Researcher: The target is the molybdopterin synthase sulfur carrier subunit from Thalassolituus: MKVMLFARLRDEIGQTFIDIELPEPSNLATLKSIISENYSLLADEIQAGRVLTAINQVLCHDDQSVITSSDEVALFPPMTGG

The starting nanobody, numbered sequentially along its chain, is: EVQLVESGGGLVKPGGSLRLSCAASGFTDGKYIDAWFRQAPGKEREFVSAITSSGIITYADSVKGRFTISRDNAKNSLYLQMNSLRAEDTAVYYCARIRILKEGGKIKAENYWGQGTLVTVSS

A model of the two together, with the target as the first chain:
Amino acid sequence: MKVMLFARLRDEIGQTFIDIELPEPSNLATLKSIISENYSLLADEIQAGRVLTAINQVLCHDDQSVITSSDEVALFPPMTGG
Amino acid sequence: EVQLVESGGGLVKPGGSLRLSCAASGFTDGKYIDAWFRQAPGKEREFVSAITSSGIITYADSVKGRFTISRDNAKNSLYLQMNSLRAEDTAVYYCARIRILKEGGKIKAENYWGQGTLVTVSS
């Protein structure tokens, strides 16, 4: 699957997406842990609570949300100034 | 052959504590995320806590402040200290290890699971 990166996250990583083959079933917490293992800058942002997640274009705050290879996942920062 | 073996489950009263252990063996050198998951009867398996190879720790909101994950690399062991236990914590607890491989710019993750240890929190 491709995890899309937007705005500051995309610019900091230098990539528009992360290509990940997840084992199924997986969840948002597992995905975030895999990203944190491979991208220290994103790990810092995730730990600080500065990363928002959308699953299939719907904002998702629940780390227990199930993710499959057919889902679209996007990571982006919260609005500037907040 | 890779193996994860949990232990330390049991029956405990609300407000009590348990410490779970997970012994890992047969794993090759590599990058691994160590994790605990749990599954209550009739529910989906849910995330509890994880620790990355670099030591970054994450907890599910439902267990923050009550559970502590730790790892002893010399013993190839993962631990979960569970305090202030509640009836909602009743579940089979699974040790998991996630192997991370990077091939041609693609990240591949493989899960390995233990067989689980039952924790029952009951009056």

Modeller: All structures and binding outcomes here are computed, not measured.

Researcher: In the first trial, do the binder swaps p.Ser54Asn and p.Ala109Met leave predicted binding unchanged?

Modeller: No, predicted binding drops sharply, so the starting design remains the running best. In CDR3, Ala109 pairs its backbone with target Glu21 and rests against target Ile34, while Ser54 in CDR2 only grazes target Glu37. Methionine may crowd the paired backbones, but the variant cannot be placed reliably.

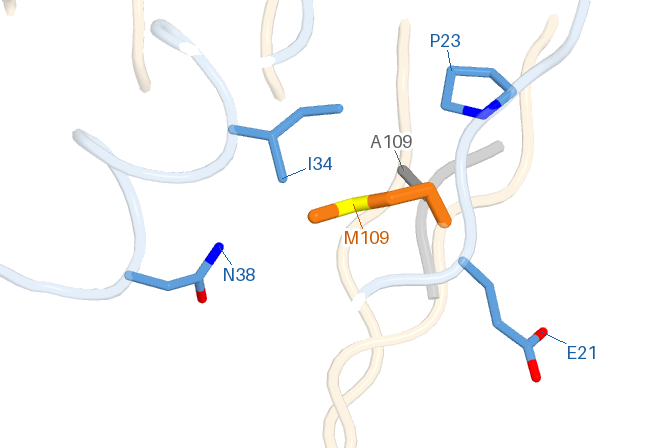
Binder swap p.Ala109Met near target Glu21 and Ile34, with the old side chain gray, the new one orange and target residues blue. Dashes in these pictures mark polar contacts in a single prediction; only those that persist from model to model count as bonds in the text.

Researcher: What's the binding outcome of p.Ile33Gln with p.Ile100Thr?

Modeller: A large predicted reduction. Ile33 in CDR1 lies against target Ser33, Ile34 and Glu37, and glutamine keeps only the serine contact. In CDR3, Thr100 stays on target Ile34 and adds a hydrogen bond to target Asn38, but backbone bonds to target Glu37 and Gln64 disappear elsewhere. Losing nonpolar packing at binder position 33 is a plausible cause.

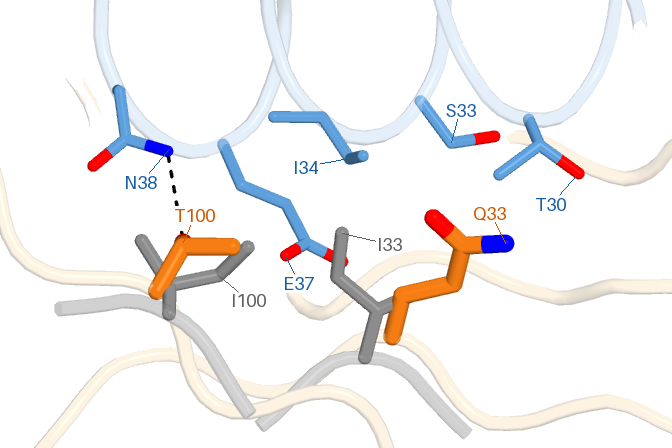
Swaps p.Ile33Gln and p.Ile100Thr with target Ser33, Ile34, Glu37 and Asn38.

Researcher: With p.Ile33Thr, p.Ser53Asp, p.Ile57Tyr and p.Ile100Tyr, is binding tightened or loosened?

Modeller: Greatly loosened, by the look of the prediction. Binder Ile33 and Ile100 both cover target Ile34, Ser53 hydrogen-bonds to target Glu37, and Ile57 brushes target Gln47. Aspartate could repel that glutamate, though no dependable structure emerges to show which swap matters.

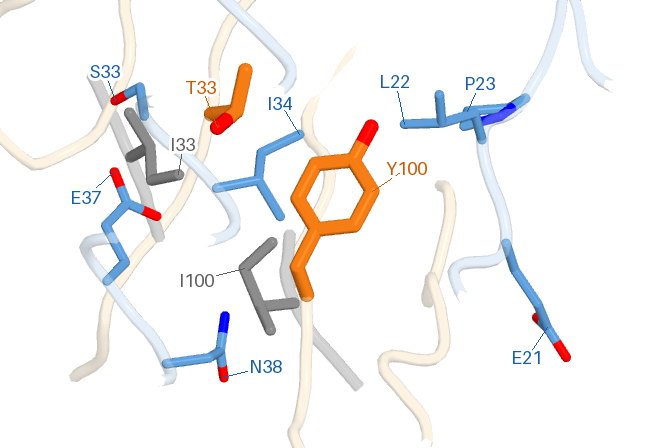
Swaps p.Ile100Tyr and p.Ile33Thr around target Ile34, Glu37 and Asn38.

Researcher: Do p.Ile33Thr and p.Ile107Leu leave binding intact?

Modeller: No, they severely impair modelled binding. Ile107 in CDR3 pairs its backbone with target Asp19 and Glu21 and nestles against target Ile20, Asn38 and Tyr39. Leucine branches differently, and threonine offers target Ile34 less nonpolar surface. Either might hurt, but the variant's placement is uncertain.

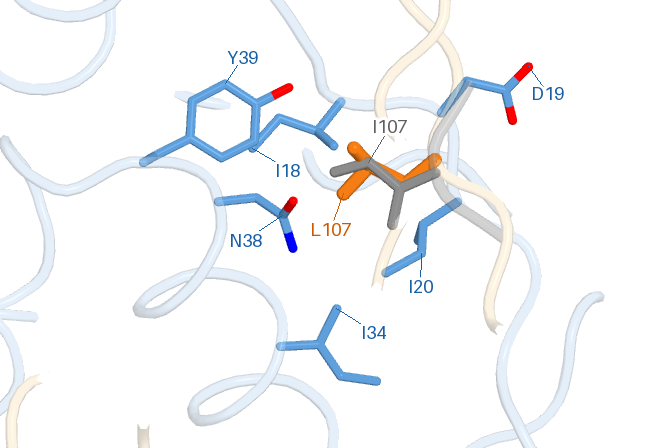
Swap p.Ile107Leu among target Ile20, Asn38 and Tyr39.

Researcher: Does the variant with p.Ile33Leu, p.Ser53Arg, p.Ile57Val and p.Ala109Tyr lose affinity?

Modeller: Yes, much of its predicted affinity is lost, and no clear binding arrangement remains. The isoleucine swaps are chemically mild, whereas the others put bulky side chains where small ones bond to target Glu37 and Glu21. As with methionine earlier, binder position 109 may lack room.

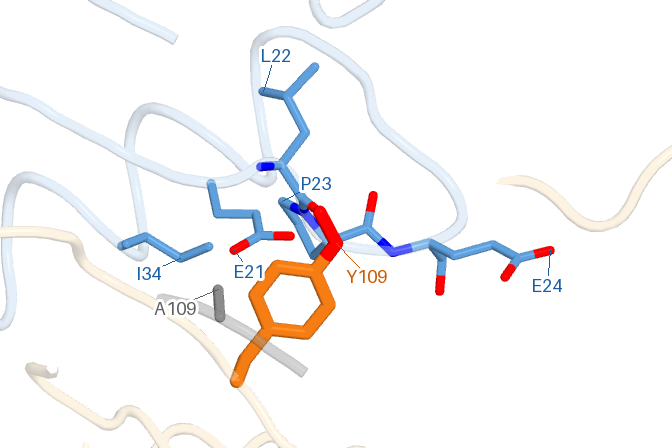
Swap p.Ala109Tyr beside target Glu21, Pro23 and Ile34.

Researcher: How's binding affected by p.Ile33Trp and p.Lys106Gly?

Modeller: Very negatively, in the prediction. Tryptophan may be too large against the target helix carrying Ile34, and glycine cannot make binder Lys106's salt bridge to target Glu21. The new contacts are too uncertain to test either idea.

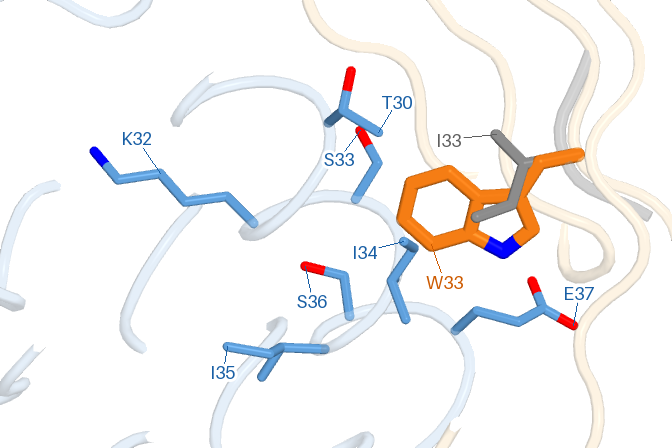
Swap p.Ile33Trp, laid onto the earlier design's pose, near target Ser33, Ile34 and Glu37.

Researcher: Do p.Ser53Asp, p.Ile57Tyr, p.Ile98Leu and p.Lys106Glu leave binding unchanged?

Modeller: No, computed binding falls steeply. Acids replace the binder's partners for target Glu37 and Glu21, and leucine reshapes a CDR3 side chain resting on target Ile34. Charge repulsion is a reasonable guess, without a trustworthy structure to support it.

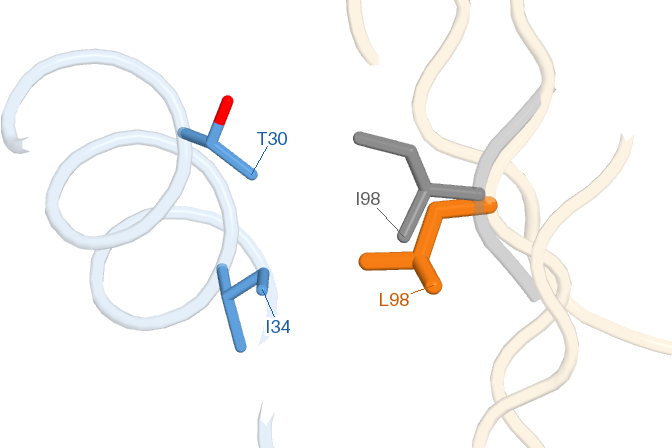
Swap p.Ile98Leu, overlaid on the earlier design's pose, with target Thr30 and Ile34.

Researcher: What's the binding outcome of p.Ala50Tyr and p.Ile56Tyr?

Modeller: A predicted improvement, and both CDR2 swaps enter the running best. Tyr50 settles against target Ser33, which alanine hardly reaches. Tyr56 keeps isoleucine's contact with target Gln47, extends over target Ala43 and Asp44, and hydrogen-bonds to that aspartate. Binder Thr52 and Ile57 also gain contacts. Broader coverage of the target's helices seems to outweigh losing binder Lys106's salt bridge.

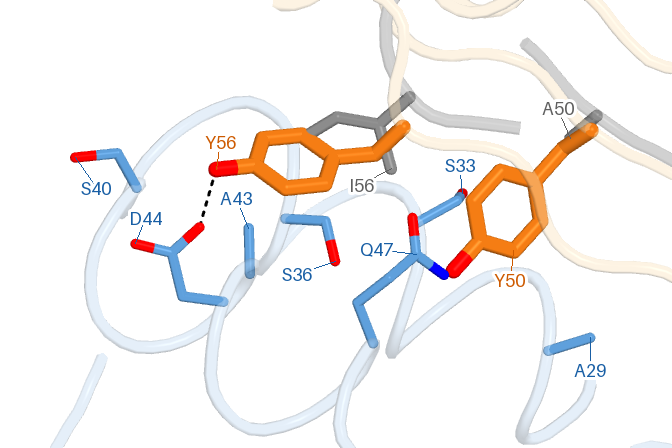
Swaps p.Ile56Tyr and p.Ala50Tyr with target Ser33, Ala43, Asp44 and Gln47.

Researcher: With p.Ile33Gln and p.Ser53Arg added, is binding tightened or loosened?

Modeller: Much loosened, as modelled. Binder Gln33 gains hydrogen bonds to target Ser33 but again leaves target Ile34. Arg53 keeps the backbone bond to target Glu37 while losing serine's other hydrogen bond, and nearby CDR2 packing thins. The new polar contacts apparently cannot compensate.

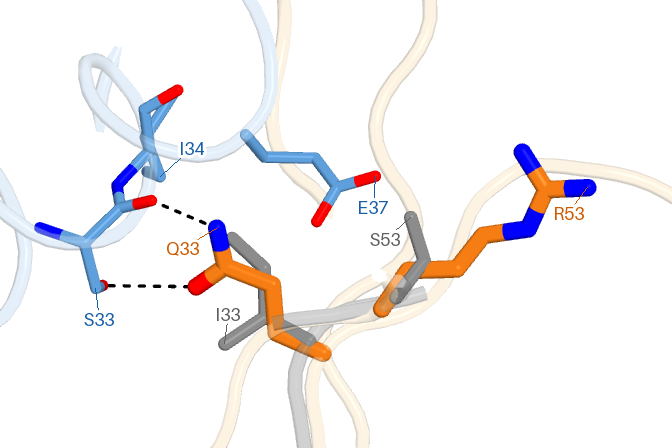
Swaps p.Ile33Gln and p.Ser53Arg beside target Ser33, Ile34 and Glu37.

Researcher: Do p.Ser53Arg, p.Ser54Arg, p.Lys106Ser and p.Ile107Arg leave binding intact?

Modeller: No, predicted binding is badly impaired. Binder Arg53 forms a salt bridge with target Glu37, Arg54 stays peripheral, and Ser106 still meets target Asp19. Binder Arg107 retains its backbone pairing and bonds to target Asn38, but gives up target Ile20 and Tyr39. That hydrophobic patch probably suits a charged side chain poorly.

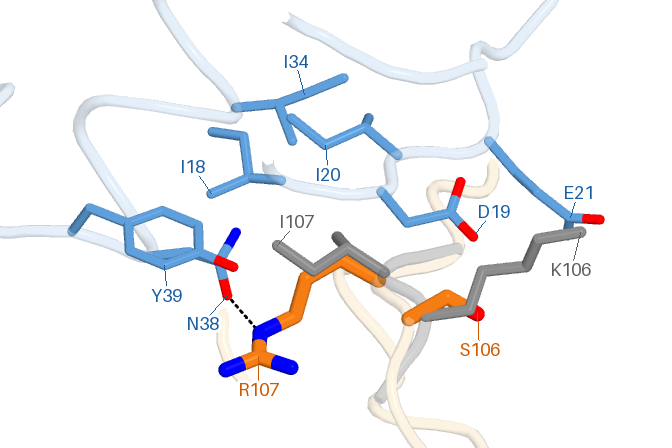
Swaps p.Ile107Arg and p.Lys106Ser near target Asp19, Ile20, Asn38 and Tyr39.

Researcher: Does the p.Thr52Leu and p.Lys106Trp variant lose affinity?

Modeller: Yes, predicted affinity is lost. Binder Leu52 adds target Ser33 to threonine's contacts with target Ser36 and Glu37, and Trp106 reaches target Ile20 as well as Asp19. However, binder Tyr56 loses packing against target Asp44, and binder Ile57 its backbone bond to target Gln47. The added bulk may shift CDR2.

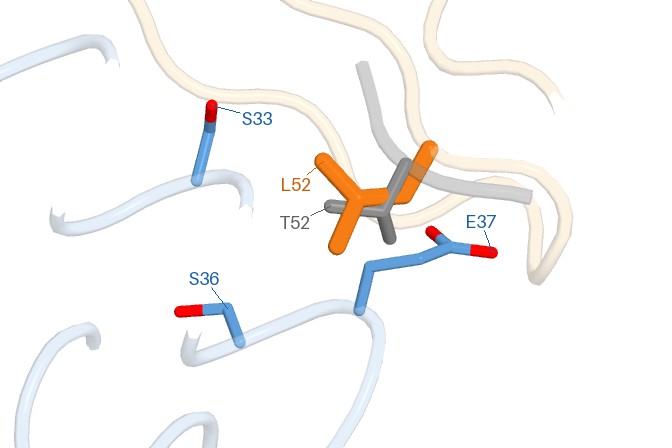
Swap p.Thr52Leu with target Ser33, Ser36 and Glu37.

Researcher: How's binding affected by p.Ile100Thr, p.Lys102Arg, p.Gly105Asn and p.Lys106Arg?

Modeller: Positively, by prediction, so all these CDR3 swaps join the running best. Thr100 keeps target Ile34 and hydrogen-bonds to target Asn38. Where lysine only skims that asparagine, Arg102 bonds to its backbone and lies against it and target Tyr39. Binder Asn105 meets target Gln15 and adds backbone pairing with target Asp19, which binder Arg106 still touches. The gain may be shared, and threonine's presence here casts more suspicion on p.Ile33Gln in their earlier pairing.

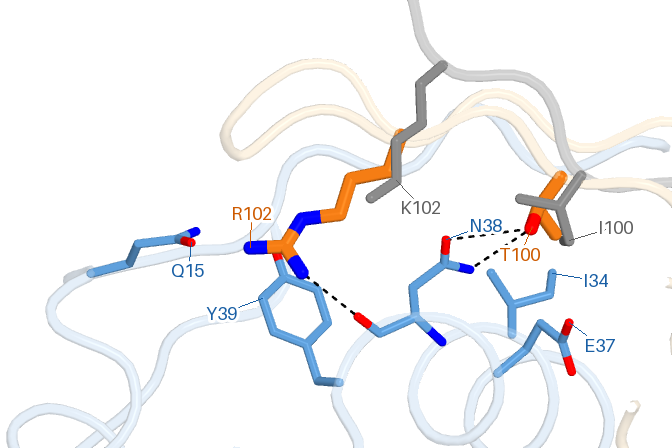
Swaps p.Ile100Thr and p.Lys102Arg near target Ile34, Asn38 and Tyr39.

Researcher: Do p.Gly104Glu, p.Asn105Arg, p.Arg106Gly and p.Lys108Leu leave binding unchanged?

Modeller: No, expected binding goes far down. Binder Glu104 finds no lasting partner, Arg105 keeps the backbone pairing but loses target Gln15, and Gly106 scarcely reaches target Asp19. Binder Leu108 still meets target Glu21. Relocating a glycine may also disturb the loop's shape.

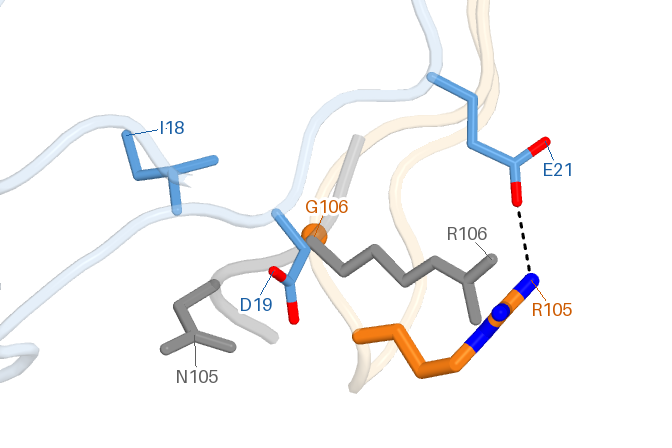
Swaps p.Asn105Arg and p.Arg106Gly near target Ile18, Asp19 and Glu21, with the old binder laid onto the new pose.

Researcher: What's the binding outcome of p.Tyr32Pro and p.Ile33Leu?

Modeller: No meaningful predicted shift, and neither is kept. Binder position 32 only brushes target Glu37 either way. Leucine preserves isoleucine's contacts with target Ser33, Ile34 and Glu37, suggesting that a similarly sized nonpolar side chain can serve here.

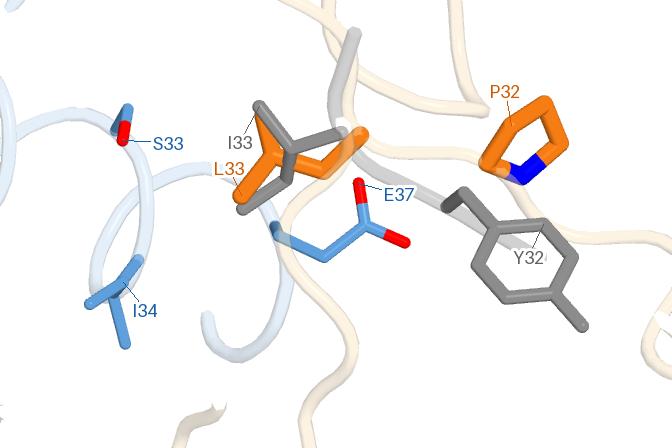
Swaps p.Ile33Leu and p.Tyr32Pro beside target Ser33, Ile34 and Glu37.

Researcher: With p.Glu103Ser and p.Asn111Met, is binding tightened or loosened?

Modeller: Tightened, going by the prediction, and both pass into the running best. The contacts don't explain why: binder position 103 has no stable partner before or after, and position 111 stays on target Pro23. Methionine may suit that nonpolar ring better, or removing a negative charge may help against an acidic target.

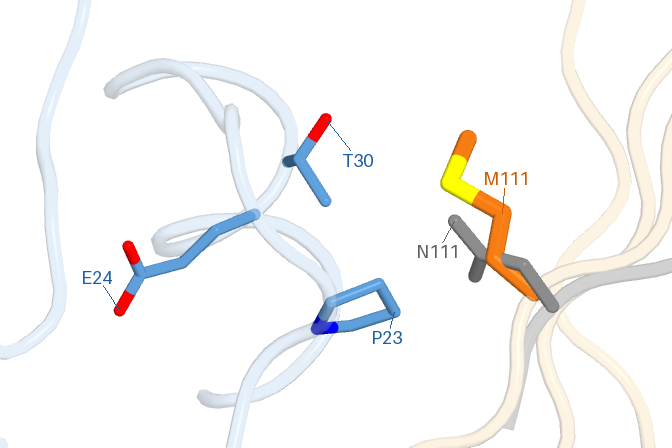
Swap p.Asn111Met with target Pro23, Glu24 and Thr30.

Researcher: Do p.Tyr32Phe and p.Asn105Leu leave binding intact?

Modeller: No, they impair computed binding. Binder Leu105 keeps the backbone pairing and gains packing against target Gln15 and Phe17. Yet binder Phe32 loses tyrosine's faint touch on target Glu37, and binder Arg102 stops resting against target Asn38, which may outweigh the gain.

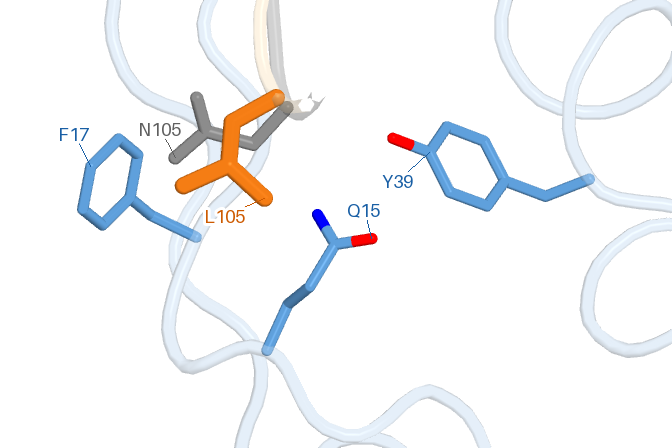
Swap p.Asn105Leu near target Gln15, Phe17 and Tyr39.

Researcher: Does the p.Tyr56Ala and p.Gly104Thr variant lose affinity?

Modeller: Yes, modelled affinity falls. Binder Ala56 keeps only target Gln47, giving up target Ala43 and Asp44 along with the hydrogen bond. Binder position 104 remains marginal, so the missing tyrosine is the likelier cause, though it isn't isolated.

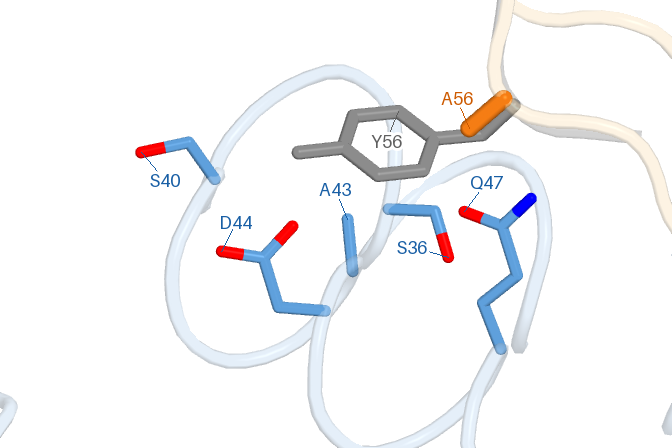
Swap p.Tyr56Ala with target Ala43, Asp44 and Gln47.

Researcher: Which design is best overall?

Modeller: The one carrying p.Ala50Tyr, p.Ile56Tyr, p.Ile100Thr, p.Lys102Arg, p.Glu103Ser, p.Gly105Asn, p.Lys106Arg and p.Asn111Met. It is predicted to bind far better than the start, with a confidently modelled interface: EVQLVESGGGLVKPGGSLRLSCAASGFTDGKYIDAWFRQAPGKEREFVSYITSSGYITYADSVKGRFTISRDNAKNSLYLQMNSLRAEDTAVYYCARIRTLRSGNRIKAEMYWGQGTLVTVSS

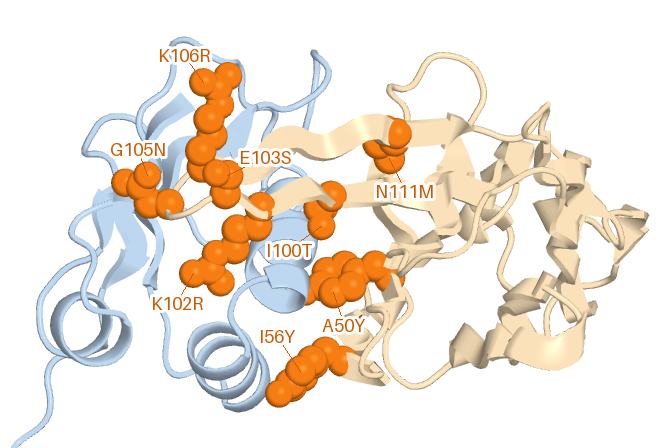
The whole final complex, with the target pale blue, the binder pale orange and side chains that differ from the start as orange spheres.

Researcher: What does this target want from a binder?

Modeller: The predictions favor a CDR3 whose backbone pairs with the target strand at Asp19 and Glu21, through binder positions 105, 107 and 109. They also favor nonpolar cover for target Ile34, from binder Ile98, Ile107, a small Ala109, and isoleucine or leucine at 33.

Around that core, they prefer binder Ser53 bonding to target Glu37, Tyr50 on target Ser33, Tyr56 reaching target Asp44, Thr100 and Arg102 engaging target Asn38, and Met111 on target Pro23. Binder Arg106 supplies a salt bridge to target Glu21 in the final model.

They disfavor polar or very large side chains at binder position 33, bulk at 109, charge at 53 or 107, and glycine or an acid at 106. Every trial combines swaps, so each single-position preference remains an inference.